# Substitutions in an antibody Fv against a Campylobacterota rhodanese domain-containing protein

Target sequence: MFLKDEWTQEELFRNKKILEKEGIKVVVIDTILKPLETIETITYNPYEMNNYPKNTVFVFYCDTGKTTKERIGYYRKKFPNYKCVSLKGGRAYFRPNFQLSDDE

Starting Fv: VH: QITLKESGPTLVKPTQTLTLTCTFSGFSISTPNLVLSWIRQPPGKALEWLALITAKDVKINNPSLKSRLTVTKDTSKNQVVLTMTNMDPVDTATYYCARSYGAIGFDYWGQGTLVTVSS VL: DIQMTQSPSSLSTSVGDRVTITCRASQGLYFVLAWYQQKPGKAPKLLIYEASDLQSGVASRFSGSGSGTDFTFTISSLQPEDVATYFCQQSDDTPLTFGQGTKLEIK

The predicted pose of the binder on its target:
């Protein structure tokens, strides 16, 4: 499985749906103390994040996605047993009323 | 409405063990991603981080003081306790407890308590 | 351990002046650098987190910038109430470490 540096919001919603069906957690990490409105977020807490199941995917977001994209290499070093991805556009471009198009 | 308050002795003799309690209100130590830290400041000097304890009971001590420090929590009392052994006059400082969400910085601090170590 | 070195250690300037304080990390930070204000006899107050994000309720004259090893804290127009000691703090790795502080005074 190739880990992209970034996911768009559509990729996040689609990949979370697919992966969770297979028993793989996708956890959205808030690095700015500003929760997203329509998806569960967990504040960045490096002290506890290594307690998640091994195949968990961490999706990091900031205000515009620039900072978390620049940090993706660091996240991968700090959490080597996990897949780490940045949310493209961050909180600023997150659409709370987004719905996946026809997924059948 | 979020408060933290340090309590314990203000005068300790060399070699004694210091026990400080952080009592907090307006939040629970069980709140996901919360971290409580102990931080001290000798008079006129820089702050020194001592230890942290997380909501999931992960404990990390400053390695320079590692064997002297024990941090525990009592969720039912909303308290975190620091125990520091073998006190010395160089340990004279104002001791703070402070909270953070994860690693994002300490948004609330107690008022601090001055602990003086002298004969 | 990551060492944080601040400069200058003290600064005396006039109301309305621009104030710049720098913090250098002994190794590149990817991450969480915070700036605090501390007045005598008081606990520190968080001003800036994530190097540049303003804490809620903090005046807009305060700002931060930088990445890697070099970080800057700025007061755009100094006010009388800004007399305090300012310091940075890294959360990239434990032990968490603080800069030694910059004492800011008004002439």

The site on this rhodanese domain-containing protein includes a loop running into a helix, from Thr43 to Glu48, and a helical stretch from Arg71 to Lys78. The heavy chain (HC) initially covers the first, and the light chain (LC) meets the second. Binder residues carry an HC or LC label, and numbering is sequential along each chain.

None of these antibodies has been made or assayed; all structures and outcomes are predictions.

## Round 1: HC Asn33Trp

HC Asn33Trp ranks lower than the starting Fv, which remains the working design. The CDR-H1 asparagine rests against target Thr43 and Asn45. The variant has no reliable pose, but a plausible reading is that an indole is too bulky to sit beside this loop.

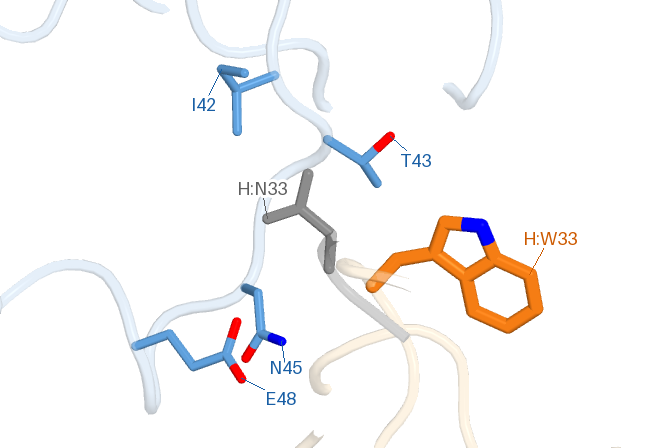
HC Asn33Trp, with the old side chain in gray, the new one in orange, and target Ile42, Thr43, Asn45 and Glu48 in blue. These views use one predicted model apiece and draw its polar contacts as dashes; the text follows the consensus of the predictions, so the two can differ.

## Round 2: HC Ala55Tyr, Val58Ile, Gly102His and LC Phe31Val

Combining HC Ala55Tyr, Val58Ile and Gly102His with LC Phe31Val gives a poorer predicted binder of uncertain placement. Beforehand, the backbones of HC Ala55 and LC Phe31 hydrogen-bond to target Glu48 and Arg71, respectively, while HC Val58 and Gly102 only graze the surface. Histidine may crowd the space glycine leaves, though no substitution is isolated.

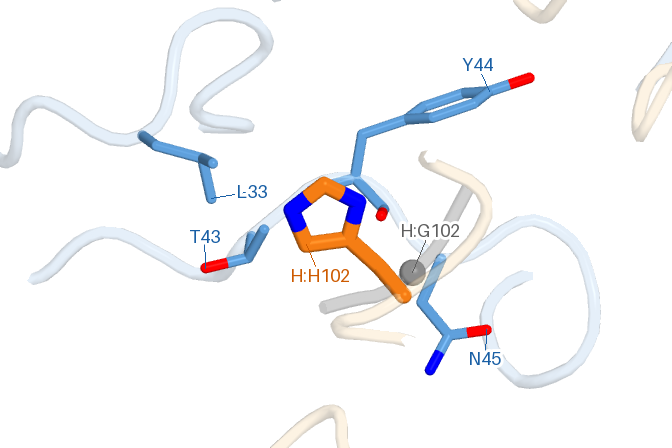
HC Gly102His beside target Leu33, Thr43, Tyr44 and Asn45.

## Round 3: HC Leu52Asp

Predicted affinity decreases sharply with HC Leu52Asp. The CDR-H2 leucine lies against target Tyr47, and the variant cannot be placed with confidence. Aspartate probably removes a nonpolar surface for the ring and adds a charge that is costly to bury.

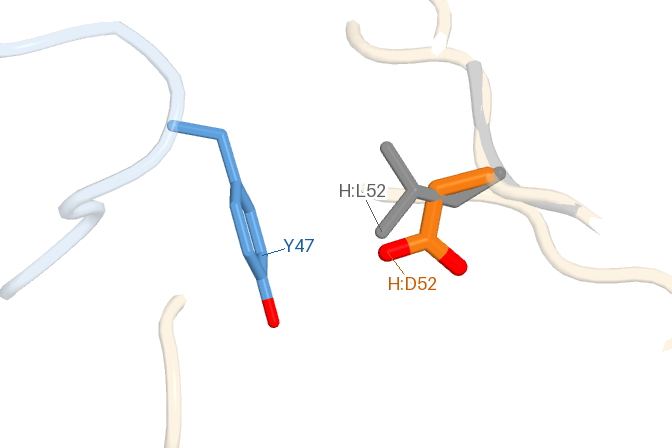
HC Leu52Asp overlaid on the earlier pose, with target Tyr47.

## Round 4: HC Thr54His

HC Thr54His comes out far behind in the prediction. This CDR-H2 threonine touches target Tyr47 and Glu48 and hydrogen-bonds to the glutamate. Histidine can also donate a hydrogen bond, but its ring may not fit where the compact hydroxyl does. No dependable pose is available to check that.

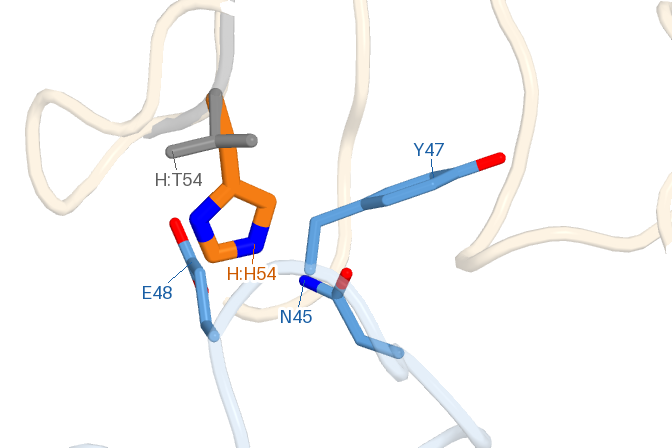
HC Thr54His overlaid on the earlier pose, near target Asn45, Tyr47 and Glu48.

## Round 5: HC Leu52Asp and LC Tyr30His, Phe31Asp, Tyr49Phe

HC Leu52Asp with LC Tyr30His, Phe31Asp and Tyr49Phe ranks far lower. In the working design, LC Tyr30 leans on target Tyr74, the LC Phe31 backbone bonds to target Arg71, and framework LC Tyr49 bonds to the backbone of target Ile32. The new contacts are uncertain. Since HC Leu52Asp is already very unfavorable alone, this says little about the LC substitutions.

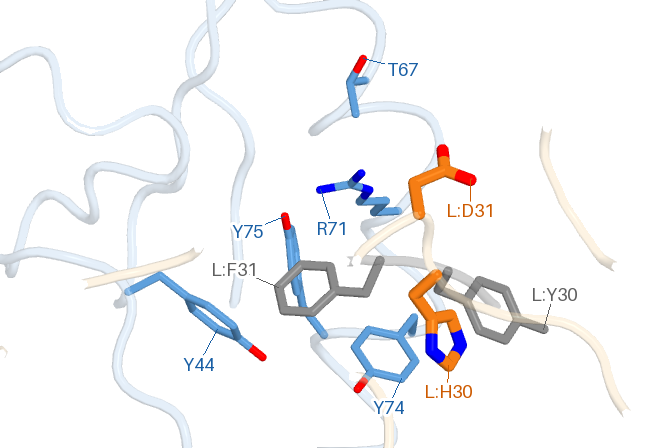
LC Tyr30His and Phe31Asp overlaid on the earlier pose, near target Arg71, Tyr74 and Tyr75.

## Round 6: HC Lys56Tyr and LC Phe31Leu, Tyr49Met, Thr94Ile

HC Lys56Tyr with LC Phe31Leu, Tyr49Met and Thr94Ile ranks about level and is not kept. HC Tyr56 and LC Leu31 preserve the backbone hydrogen bonds to target Glu48 and Arg71, which may explain the tolerance. LC Met49 loses the bond to target Ile32, and LC Ile94, like the threonine, only brushes target Tyr47. Offsetting effects remain possible.

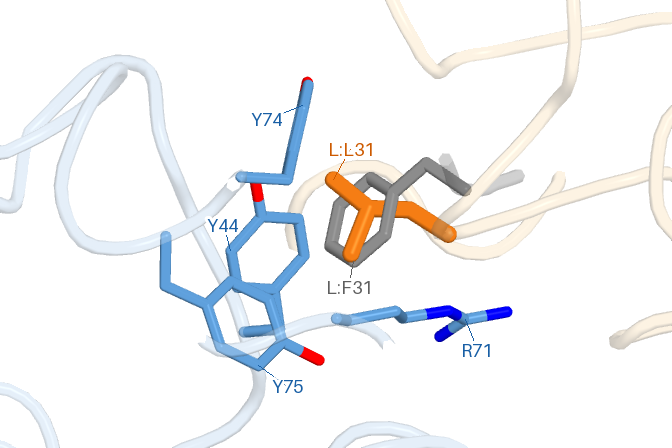
LC Phe31Leu with target Tyr44, Arg71, Tyr74 and Tyr75.

## Round 7: HC Thr54Asn and LC Asp53Phe, Asp92Asn, Leu96Pro

HC Thr54Asn with LC Asp53Phe, Asp92Asn and Leu96Pro is computed to be unfavorable. The set removes a like-charge pairing between LC Asp53 and target Asp63. It also alters a partner of target Glu48 and puts proline into CDR-L3, where the LC Asp92 backbone bonds to target Tyr74 and Lys78. Either could hurt, but the pose is unresolved.

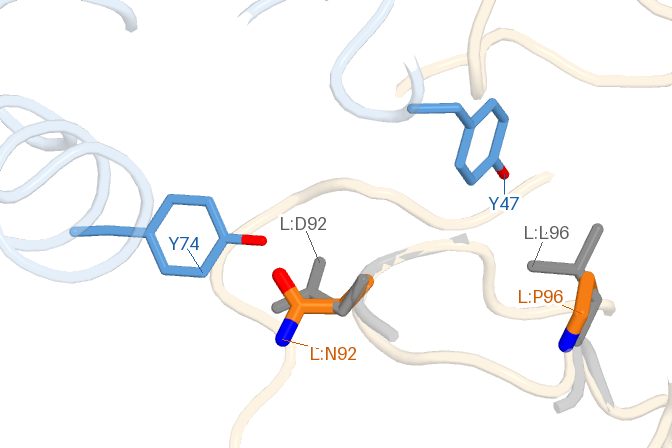
LC Asp92Asn and Leu96Pro overlaid on the earlier pose, with target Tyr47 and Tyr74.

## Round 8: HC Val35Tyr, Gly102Pro and LC Tyr49Ile, Asp92Lys

Predicted affinity decreases for HC Val35Tyr and Gly102Pro with LC Tyr49Ile and Asp92Lys, and no trustworthy pose emerges. HC Val35 originally contacts target Tyr47, where tyrosine may be too large. Proline could also distort CDR-H3, and LC Lys92 could repel target Lys78. These possibilities cannot be separated.

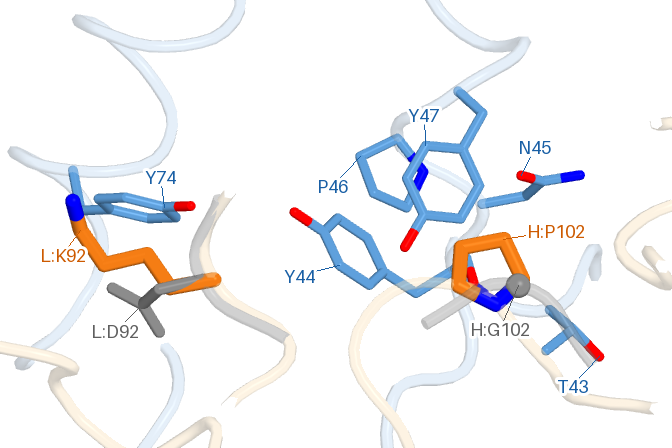
HC Gly102Pro and LC Asp92Lys overlaid on the earlier pose, with target Thr43 through Tyr47 and Tyr74.

## Round 9: HC Ala103Asp

HC Ala103Asp is a far better predicted binder and becomes the working design. The CDR-H3 alanine touches target Tyr44 and Pro46, with a backbone-to-backbone bond to Tyr44. Aspartate stays against Pro46 and hydrogen-bonds to target Tyr44 and Tyr74. Carboxylates are good acceptors for tyrosine hydroxyls, and linking both parts of the site plausibly explains the gain.

The pose also shifts. LC Val32 now meets target Tyr74, and LC Asp92 forms a salt bridge with target Lys77. HC Tyr101 leaves target Leu33 and Thr43, and HC Ile104 also loses Leu33.

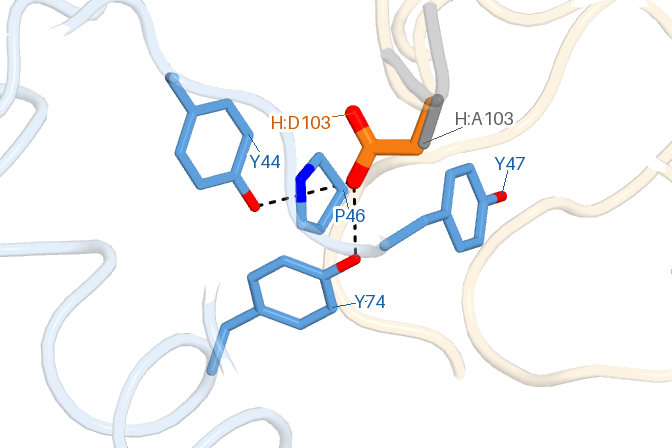
HC Ala103Asp with the old binder overlaid on the new pose, among target Tyr44, Pro46, Tyr47 and Tyr74.

## Round 10: HC Lys56His

HC Lys56His leaves predicted affinity essentially unchanged, so lysine stays. Histidine retains the packing and backbone bond to target Glu48 and adds further hydrogen bonding to it. LC Thr94 settles against target Tyr47, but HC Ala55 loses its bond to Glu48, so the changes may cancel.

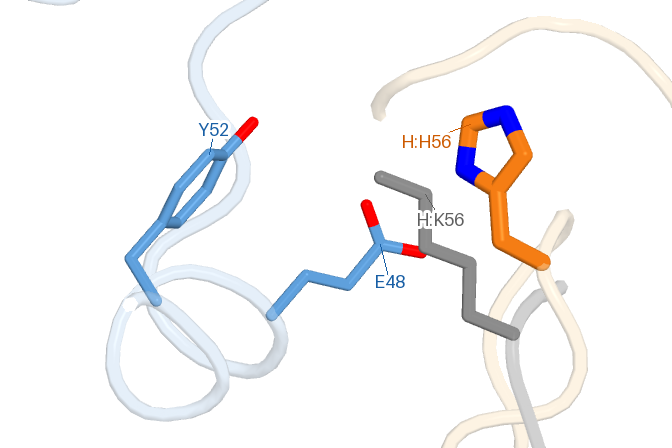
HC Lys56His beside target Glu48 and Tyr52.

## Round 11: LC Tyr30Leu

LC Tyr30Leu ranks lower. The CDR-L1 tyrosine spans target Gly73, Tyr74 and Lys77, whereas leucine misses Gly73. The salt bridge from LC Asp92 to target Lys77 and the bond from HC Ala55 to target Glu48 also disappear. A broad ring probably covers this helix surface better than a branched side chain.

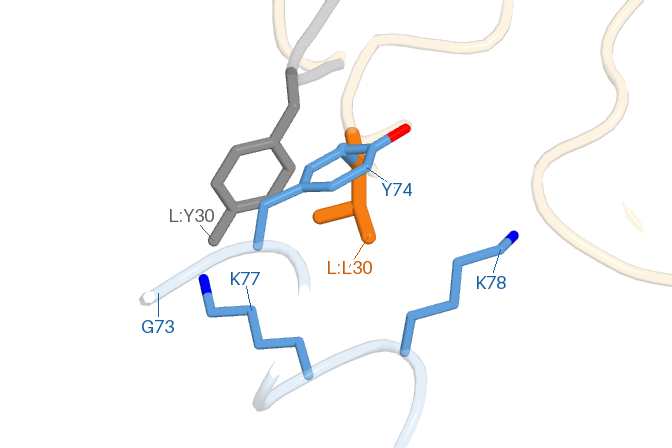
LC Tyr30Leu with target Gly73, Tyr74, Lys77 and Lys78.

## Round 12: HC Thr54Lys

HC Thr54Lys is a much poorer predicted binder. Threonine packs against and hydrogen-bonds to target Glu48, while the lysine variant has no convincing pose. As with histidine, size is the likely problem, even though the charge complements the glutamate.

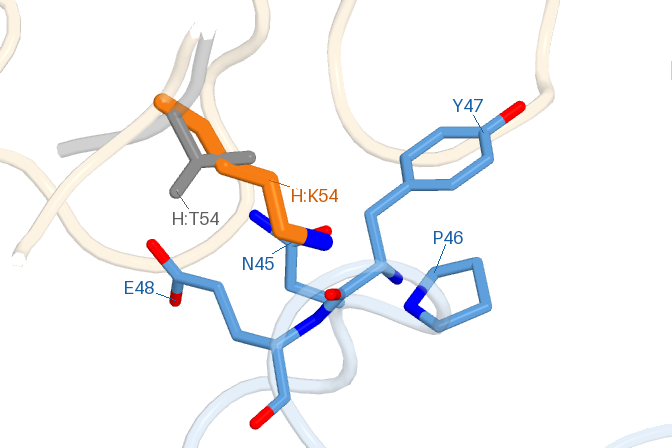
HC Thr54Lys overlaid on the earlier pose, near target Asn45 through Glu48.

## Round 13: HC Ala55Leu

HC Ala55Leu comes out about even in the prediction and is not carried forward. Both residues reach target Glu48 through a backbone hydrogen bond, so the extra side-chain carbons appear to add little.

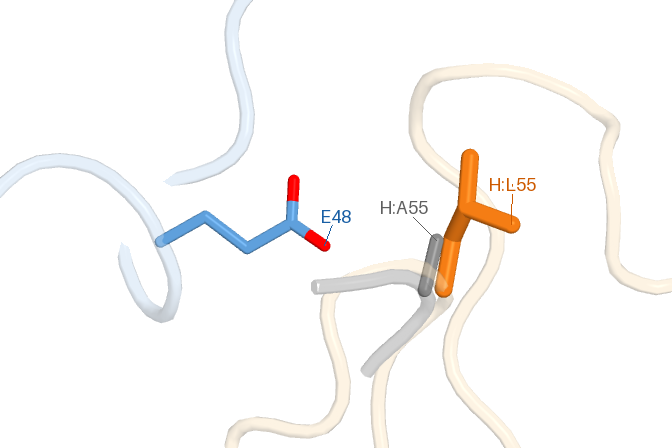
HC Ala55Leu next to target Glu48.

## Round 14: HC Ile104Ser

HC Ile104Ser ranks higher and joins the working design. In the current pose, neither residue at this CDR-H3 position makes a persistent contact with the target, so the contacts do not explain the gain.

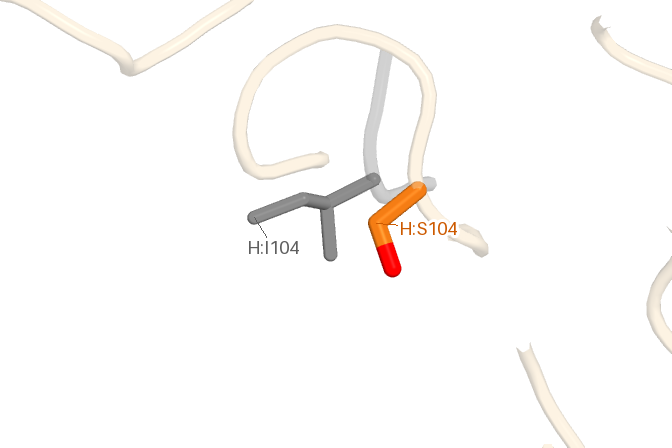
HC Ile104Ser, with no target residue near enough to draw.

## Round 15: HC Asp103Trp

HC Asp103Trp is computed to be strongly unfavorable. It removes the aspartate that bonds to target Tyr44 and Tyr74, and the Fv can no longer be placed reliably. Tryptophan cannot accept hydrogen bonds as a carboxylate does, and it probably crowds target Pro46.

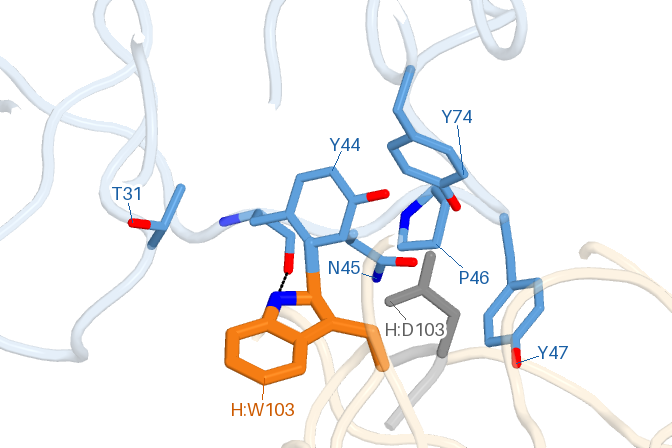
HC Asp103Trp among target Tyr44, Pro46, Tyr47 and Tyr74.

## Round 16: HC Asn33Gly

With HC Asn33Gly, predicted affinity increases, and the substitution is kept. Asparagine's contact with target Thr43 gives way to a hydrogen bond from the glycine backbone to target Asn45. Dropping the side chain may let the loop approach more closely, which also fits tryptophan's lower rank here.

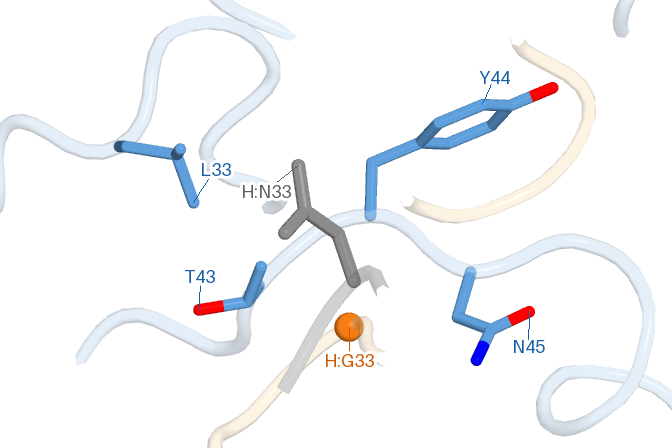
HC Asn33Gly with target Leu33, Thr43, Tyr44 and Asn45.

## Round 17: LC Gly28Asp, Leu29Ile, Asp53Asn, Asp92Ala

Together, LC Gly28Asp, Leu29Ile, Asp53Asn and Asp92Ala come out ahead in the prediction and are retained. LC Ala92 gives up the salt bridge to target Lys77 but keeps the backbone bond to target Lys78. LC Asn53 now skims target Arg71, while LC Asp28 and Ile29 make no lasting contact. These contacts offer no clear explanation, and no single substitution can take the credit.

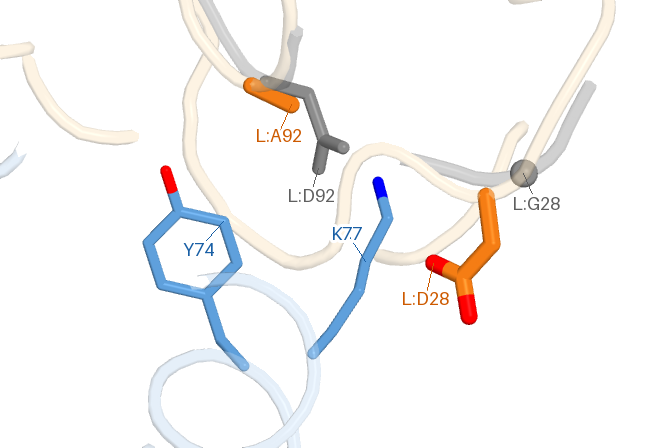
LC Asp92Ala and Gly28Asp with target Tyr74 and Lys77.

## The resulting design

The best design overall carries HC Asn33Gly, Ala103Asp and Ile104Ser with LC Gly28Asp, Leu29Ile, Asp53Asn and Asp92Ala. It ranks far higher than the start, and its interface is predicted with confidence.

Final Fv: VH: QITLKESGPTLVKPTQTLTLTCTFSGFSISTPGLVLSWIRQPPGKALEWLALITAKDVKINNPSLKSRLTVTKDTSKNQVVLTMTNMDPVDTATYYCARSYGDSGFDYWGQGTLVTVSS VL: DIQMTQSPSSLSTSVGDRVTITCRASQDIYFVLAWYQQKPGKAPKLLIYEASNLQSGVASRFSGSGSGTDFTFTISSLQPEDVATYFCQQSADTPLTFGQGTKLEIK

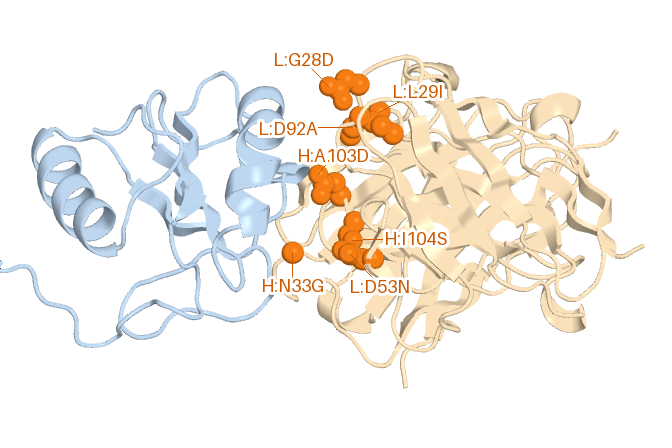
The whole final complex, with the target in pale blue, the binder in pale orange and side chains that differ from the start as orange spheres.

## What this target wants from a binder

The predictions most clearly favor aspartate at HC 103, hydrogen-bonding to target Tyr44 and Tyr74. They also favor nonpolar packing around target Tyr47, supplied by HC Leu52 alongside HC Val35 and Ile60, and a compact hydrogen-bonding threonine at HC 54 for target Glu48. Glycine is preferred at HC 33, as is serine at HC 104, the latter for unclear reasons.

On the light chain, the predictions favor tyrosine over leucine at LC 30, across target Gly73, Tyr74 and Lys77. LC Phe31 and Val32 add packing against target Tyr74, and LC Glu50 pairs with target Arg71, though none is varied alone. HC 55 and 56 bond through their backbones and tolerate the single substitutions tried.

The changes to avoid, according to the predictions, are a negative charge at HC 52, long or bulky side chains at HC 54, and tryptophan at HC 33 or HC 103.